The target is an alpha/beta hydrolase-fold protein from Lactiplantibacillus.

Target sequence: MTHELPTRMRYIFPLSARPEDNYLLGNSMGGYGALRYAFTYPQRFAAVAALSPVTDLKRFHVEQSAIMPDLELAFSPAQMQGTPADLSYLVQQPTNWGTLRVLMATGDQDMLRSMDEAFKPELAAVFKDQFEWQLQPGHHDWRLWNHQLPFAMHWLIKGGWRNV

Starting binder sequence: MTLSEFLKHAEKKLEKLGFKIDITKLGPNLYSLAFQINDKNILVYTFDEDEEDAVEILDEFVEKIS

Folding the sequences together gives this model.
Amino acid sequence: MTHELPTRMRYIFPLSARPEDNYLLGNSMGGYGALRYAFTYPQRFAAVAALSPVTDLKRFHVEQSAIMPDLELAFSPAQMQGTPADLSYLVQQPTNWGTLRVLMATGDQDMLRSMDEAFKPELAAVFKDQFEWQLQPGHHDWRLWNHQLPFAMHWLIKGGWRNV
Amino acid sequence: MTLSEFLKHAEKKLEKLGFKIDITKLGPNLYSLAFQINDKNILVYTFDEDEEDAVEILDEFVEKIS
Repeated sequence: MTHELPTRMRYIFPLSARPEDNYLLGNSMGGYGALRYAFTYPQRFAAVAALSPVTDLKRFHVEQSAIMPDLELAFSPAQMQGTPADLSYLVQQPTNWGTLRVLMATGDQDMLRSMDEAFKPELAAVFKDQFEWQLQPGHHDWRLWNHQLPFAMHWLIKGGWRNV
Repeated sequence: MTLSEFLKHAEKKLEKLGFKIDITKLGPNLYSLAFQINDKNILVYTFDEDEEDAVEILDEFVEKIS
């Protein structure tokens, strides 16, 4: 798990381009990363799509540490709670969210479903009609995410992308 | 192959097709990929608990955008 925000926007934002040209996508822990960047820099991105994201680091650590014994080596949730690493903290700030759109999509048999459903009302309250939640049949795996990917890309980039 | 090995090969493939790409390892099994496609910038954060499946899906993703 990364513990630092990039100091150079050019790596994760290739140019300081218009926000309507910039998008975020991520799955699982990568979904956490995508949401964190979108909520930290809401004026830089048009939309973020999070597939089965980790949305509560403390809960994820408690619920998954018995299955993933390496989890404590990746991050410390106690040191991140109530900081900009904590997604609930970020969306509770008096931030100008602008036109940022947020998709959260989770499998109905995903072990993260309950934490994502707990985060859903926080996102709905903040983003309102700019927030979309989807629950689809599936587990926490690439079979689901591969199925979702064409929809997520189309949802992110209104009008679709084009082959070059 | 490992996810790390695949990402290096995907970077070379996409650069040959004229896409701008940047791949950064952020931690165990966690990667950041940045793409620029037709003036759209897409930053993808991917986590893989099963590297074989992730490679297959990222390869399909690369094919869809190429």

All structures and effects on binding described here are a model's predictions, plausible but not measured.

## Trial 1: N38Q/L43W/A54V

The binder's loop residue N38 grazes target V164, and A54 in its second helix rests on target W142. L43, in its third strand, contacts target L24 and pairs through its backbone with target Y23 and L25.

Together the swaps are predicted to be tolerated, with no real gain, so the starting design remains the running best. In a shifted pose, W43 keeps the pairing and reaches target M9, L15 and N22. Q38 brushes target W161, while V54 leaves W142, so gains and losses may cancel.

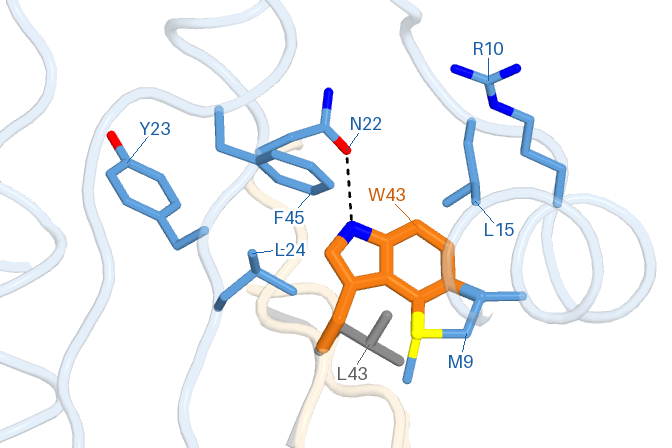
L43W near target M9, L15, N22 and L24, with the old side chain gray, the new one orange and target residues blue. Throughout, dashed lines are the polar contacts of just the one model drawn; only those that persist from model to model count as bonds in the text.

## Trial 2: F19H/N38E/K64I

Binder F19 has no lasting target contact, N38 skims target V164, and K64, late in the second helix, lightly touches target P150 and W161.

The variant is computed to be neutral and is set aside. I64 settles against target P150, whereas H19 and E38 make no stable contact. The added nonpolar contact apparently brings no net benefit in this combination.

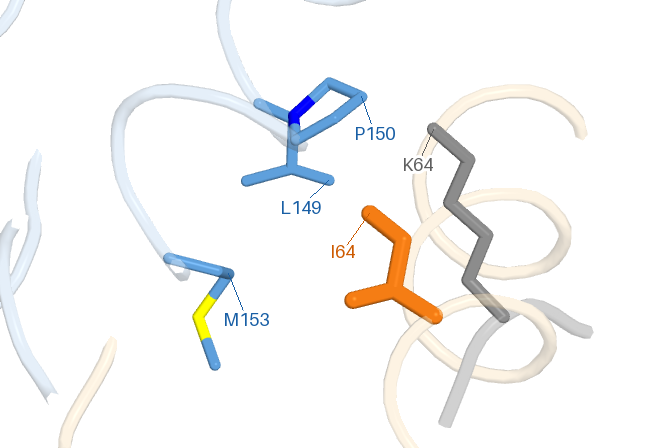
K64I beside target L149, P150 and M153.

## Trial 3: I42L/Y45F/K64L

On the binder's third strand, I42 contacts target I157, and Y45 lies against target L24, G30, G33, A34 and Y37 while pairing with the backbone of L25 and N27. Binder K64 only grazes target P150 and W161.

This design is expected to be a much stronger binder and becomes the running best. The pose shifts: L42 meets target Y23 and M153, and L64 covers target M153, H154 and I157, with a backbone hydrogen bond to K158. F45 retains the pairing and all but the L24 contact. Shedding a hydroxyl and a charge plausibly suits these largely nonpolar surfaces, although this trial cannot separate the swaps.

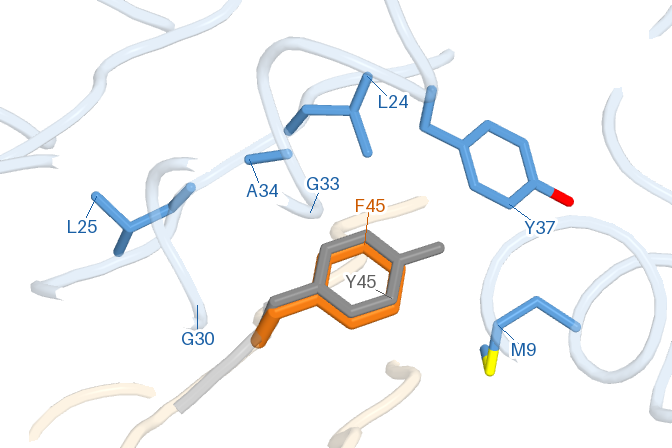
Y45F among target L24, G30, G33, A34 and Y37.

## Trial 4: A34F

A34, on the binder's second strand, touches target F13.

The swap is computed to be favorable and is carried forward. F34 contacts both F13 and P14 of the target, and binder L43 also gains contact with F13. The ring probably covers a hydrophobic patch that a methyl group leaves mostly open.

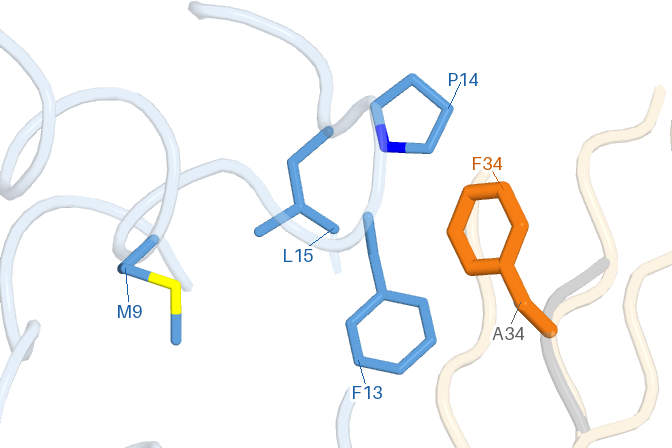
A34F next to target F13 and P14.

## Trial 5: I57V

In the binder's second helix, I57 leans on target L149.

Shortening it is predicted to be severely damaging, and isoleucine stays. V57 contacts target W142 instead, and binder E60 loses target M153. The missing carbon may be needed to seat this helix against the target.

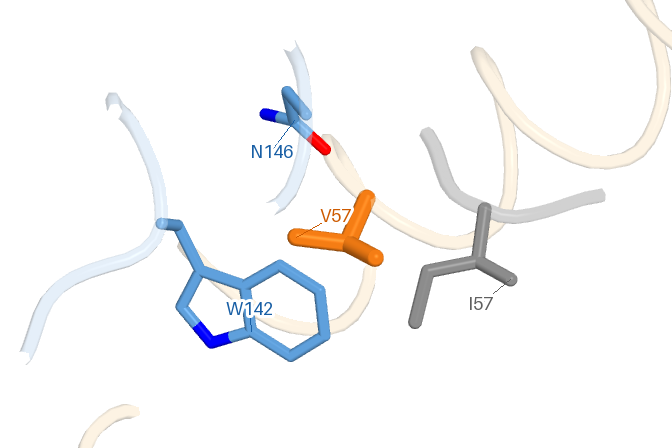
I57V near target W142 and N146, with the old binder laid onto the new pose.

## Trial 6: F45I

The ring of binder F45 lies over target G30, G33, A34 and Y37.

The isoleucine variant underperforms in silico and is dropped. I45 keeps the same neighbors and backbone pairing, but the pose shifts and binder E60 loses target P150. Glycines leave the target's helical backbone exposed, and a flat ring likely fits it better than a branched chain.

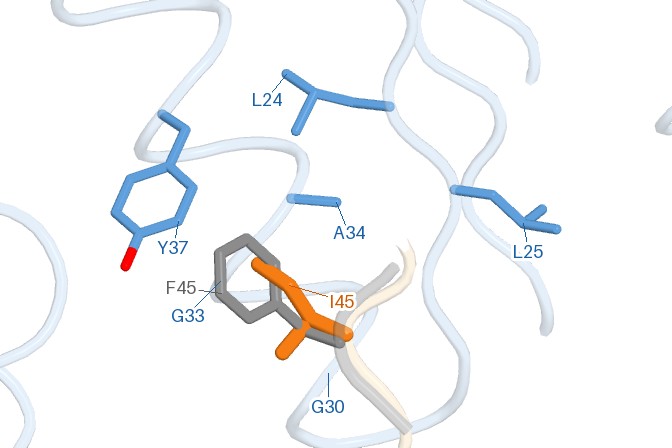
F45I against target G30, G33, A34 and Y37.

## Trial 7: V44Y

V44, midway along the binder's third strand, rests against target L25.

The result is expected to be a much weaker binder, so valine is retained. Y44 keeps L25, adds target G26 and hydrogen bonds to target N27. These extra contacts do not explain the decline, though a bulky ring may crowd the paired strands.

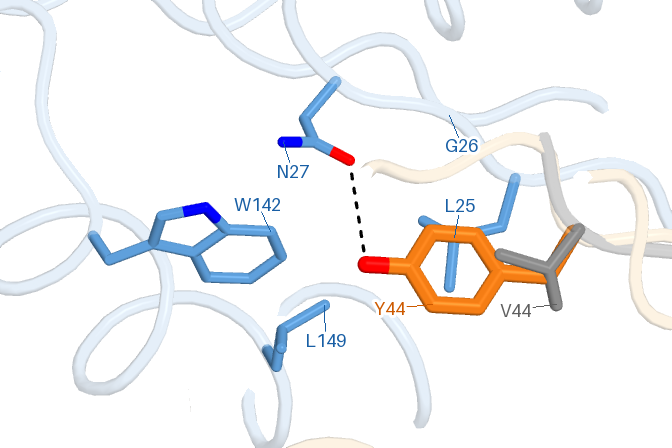
V44Y alongside target L25, G26 and N27.

## Trial 8: L43M

Binder L43 now contacts target F13, L24 and Y37 and pairs with Y23 and L25.

Methionine is computed to be highly unfavorable and is not adopted. M43 loses target Y37 and the backbone bond to Y23, and binder F47 loses its bond to target N27. Since the larger tryptophan is tolerated in trial 1, the likelier cause is loosened strand pairing rather than size.

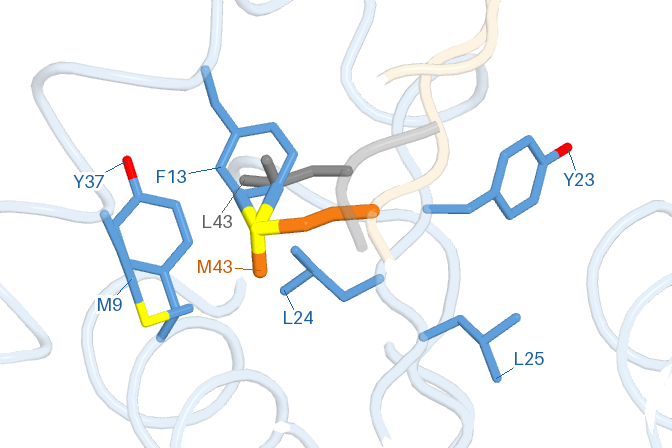
L43M with target F13, Y23, L24, L25 and Y37.

## Trial 9: V44I/T46A/E60D

Binder strand residues V44 and T46 contact target L25 and W142, respectively, while helical E60 lies along target P150 and M153.

The combination is predicted to be damaging, leaving the running best unchanged. I44 still meets L25, but A46 only brushes target N27 and W142, and D60 only N146. The shorter side chains may give up useful nonpolar contact, though no swap is isolated.

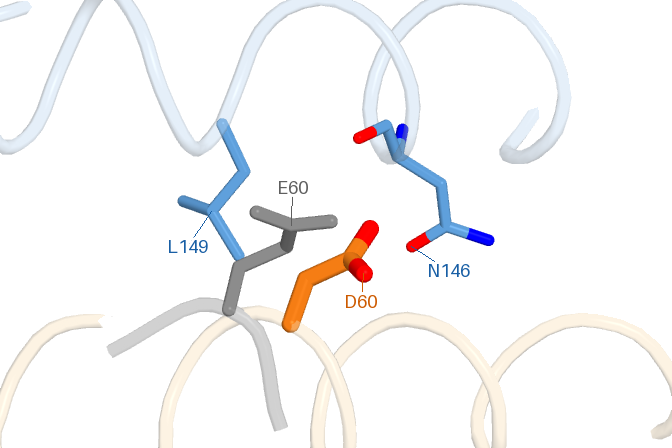
E60D near target N146 and L149, with the old binder laid onto the new pose.

## Trial 10: D39K/E60V/V62I

The binder's loop residue D39 skims target S16 and D21. In its second helix, E60 contacts target P150 and M153, and V62 has no regular target partner.

This variant outperforms the running best in silico and replaces it. V60 sits on target M153, K39 remains peripheral, and I62 stays off the target. Removing acidic groups near target D21 and the nonpolar M153 could each help, but the credit cannot be divided.

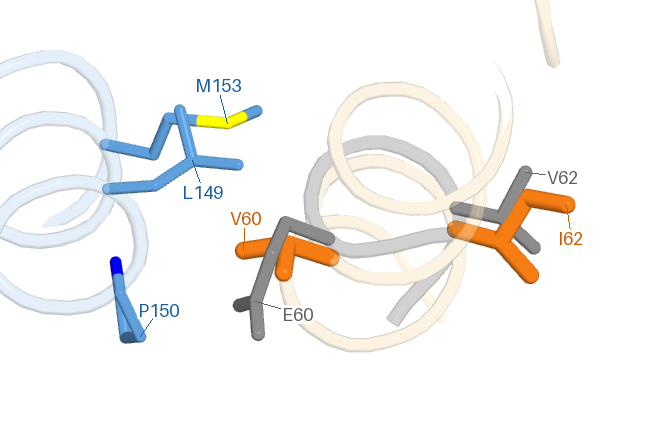
E60V/V62I with target L149, P150 and M153.

## Trial 11: H9I/G27S/E56N

H9, in the binder's first helix, makes no stable target contact. G27, on its first strand, grazes target E4, and E56, in its second helix, touches target L149.

The trio is predicted to be advantageous and is kept. N56 holds L149 and adds a hydrogen bond to target N146, while binder I57 gains target W142 and V60 gains L149 and P150. A neutral amide may let the helix sit closer, although I9 and S27, both off the target, could act through the binder's fold.

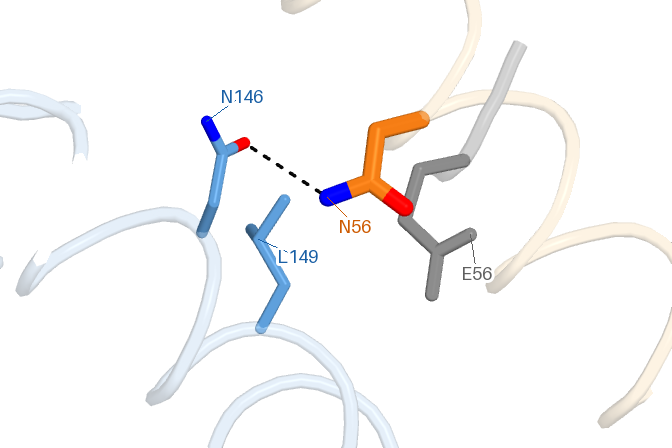
E56N beside target N146 and L149.

## Trial 12: F6K/D48T/E49K

Binder F6, in the first helix, has no persistent target contact. In the loop after the third strand, D48 makes a backbone hydrogen bond to target W142, and E49 leans against that tryptophan.

The variant greatly underperforms in silico and is discarded. T48 touches W142 without the bond, K49 loses contact, and binder T46 also leaves W142. A weaker hold there may be responsible, or K6, still off the target, may unsettle the binder's fold.

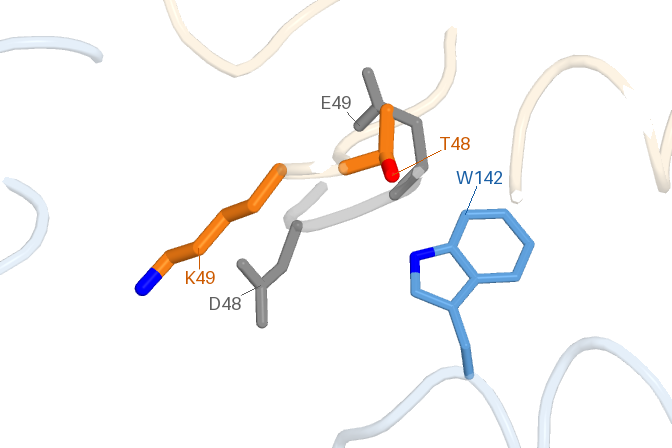
D48T/E49K at target W142.

## Trial 13: D22S/T24K/F45I

On the binder's first strand, D22 forms a salt bridge with target R8, and T24 has no settled contact. Binder F45 covers target G30, G33, A34 and Y37.

A much weaker binder is expected, and the swaps are rejected. S22 loses the bridge, K24 finds no partner, and I45 loses target A34. F45I is already unfavorable alone in trial 6, and the lost charge pair may add to the cost.

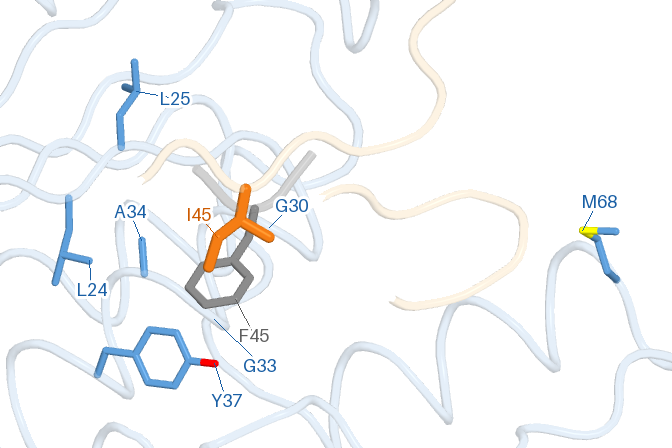
F45I near target G30, G33, A34 and Y37.

## Trial 14: T24V/L26F/F47I

On the binder's first strand, T24 lacks a firm contact and L26 brushes target D70. F47 ends the third strand against target S28 and M29, with backbone bonds to N27 and W142.

The set is computed to be strongly unfavorable and is not retained. V24 skims target Y11 and F13, and F26 makes no lasting contact. I47 keeps S28 and M29 but loses both bonds, and binder T46 and D48 release W142, suggesting a displaced strand end.

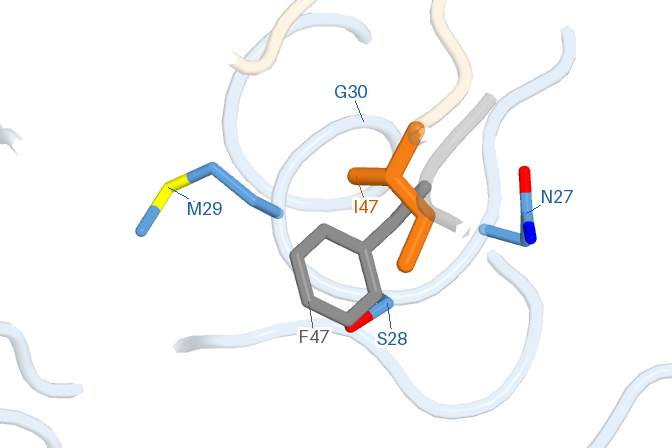
F47I with target N27, S28, M29 and G30.

## Trial 15: F45Y

This swap restores the starting residue where binder F45 contacts target G30, G33, A34 and Y37.

The reversal is predicted to be very damaging, so phenylalanine remains. Y45 keeps those neighbors and adds target L24, but binder D48 and E49 lose W142. Its hydroxyl shows no hydrogen bond to the target and is probably costly to bury, suggesting that Y45F contributes to the gain in trial 3.

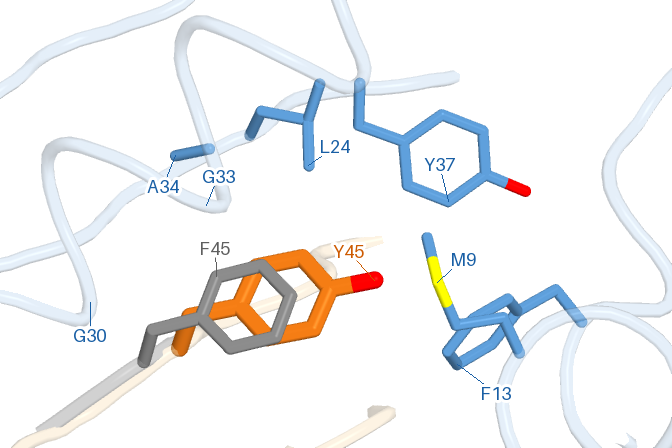
F45Y among target L24, G30, G33, A34 and Y37.

## Trial 16: I57M

Binder I57 now spans target W142 and L149.

The methionine variant falls far short of the running best in silico and is dropped. The pose shifts, M57 merely grazes target N146, and binder N56 and I65 lose target L149 and I157, respectively. Taken with I57V, this suggests a need for isoleucine's shape beyond hydrophobicity alone.

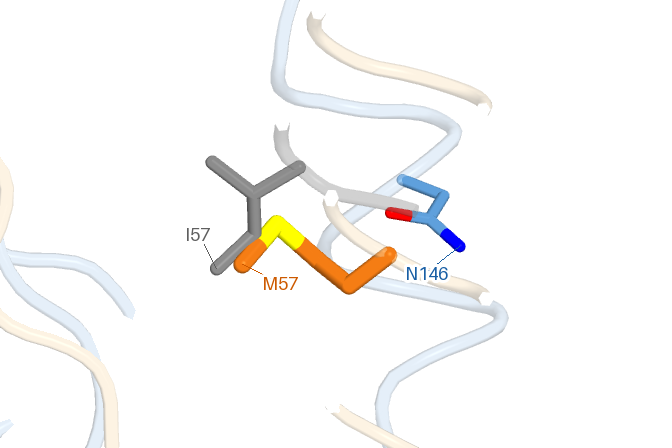
I57M near target N146, with the old binder laid onto the new pose.

## Trial 17: N41Y/L43Y/F61M

Binder N41 pairs with target D21 and Y23 and hydrogen bonds to N22. Its strand neighbor L43 contacts target M9, F13 and L24, and helical F61 covers target M153 and I157.

These swaps are computed to be markedly unfavorable and are not kept. In a shifted pose, both tyrosines preserve their backbone pairing but reach toward target P14 and L15. The N22 bond and L24 contact disappear, and M61 loses I157. The interface seems to trade central contacts for peripheral ones, with no single swap clearly responsible.

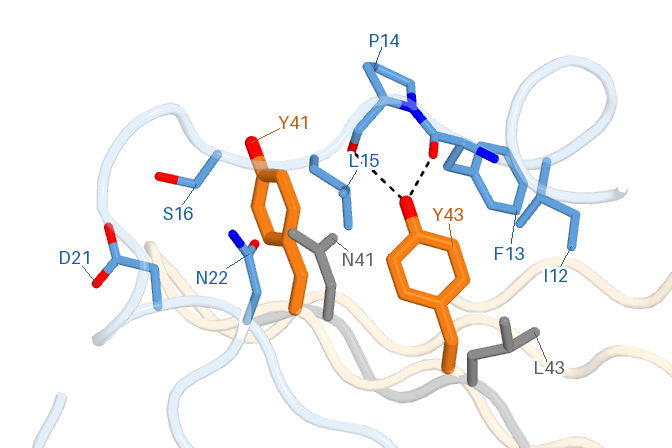
N41Y/L43Y near target F13, P14, L15, S16 and N22.

## The final design

The best design comes from trial 11 and carries H9I/G27S/A34F/D39K/I42L/Y45F/E56N/E60V/V62I/K64L. Its interface is confidently modelled, and it is expected to be a much stronger binder than the start.

Final binder sequence: MTLSEFLKIAEKKLEKLGFKIDITKLSPNLYSLFFQINKKNLLVFTFDEDEEDAVNILDVFIELIS

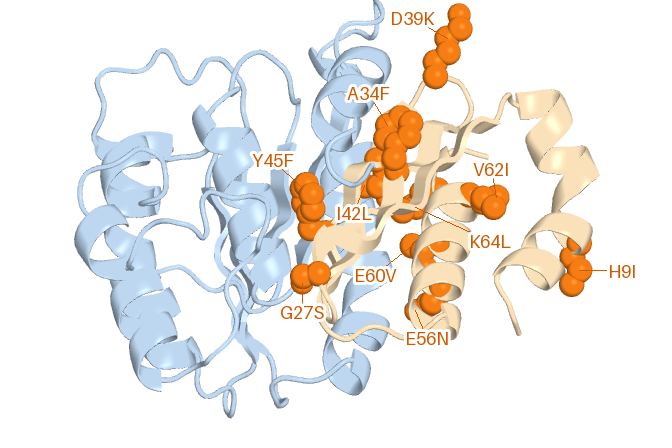
The final complex, with the target pale blue, the binder pale orange and side chains that differ from the start as orange spheres.

The predictions favor a binder strand, residues 41 to 47, paired with the target's backbone from D21 to N27. Single swaps support phenylalanine at binder position 45 over the target's glycine-rich helix, leucine at 43, compact valine at 44, and phenylalanine at 34 near target F13.

They also favor a largely nonpolar helix face, with binder I57 against target W142 and L149, and V60, F61 and L64 around target M153. Evidence for the last three comes only from combined swaps, as it does for the binder's polar links: D22 to target R8, N56 to target N146, and the D48 backbone to target W142.

The predictions argue against a hydroxyl or branched chain at 45, tyrosine at 44, methionine at 43 or 57, and a shortened side chain at 57. Extra contacts appear to count for little when the strand pairing or the hold on target W142 slips.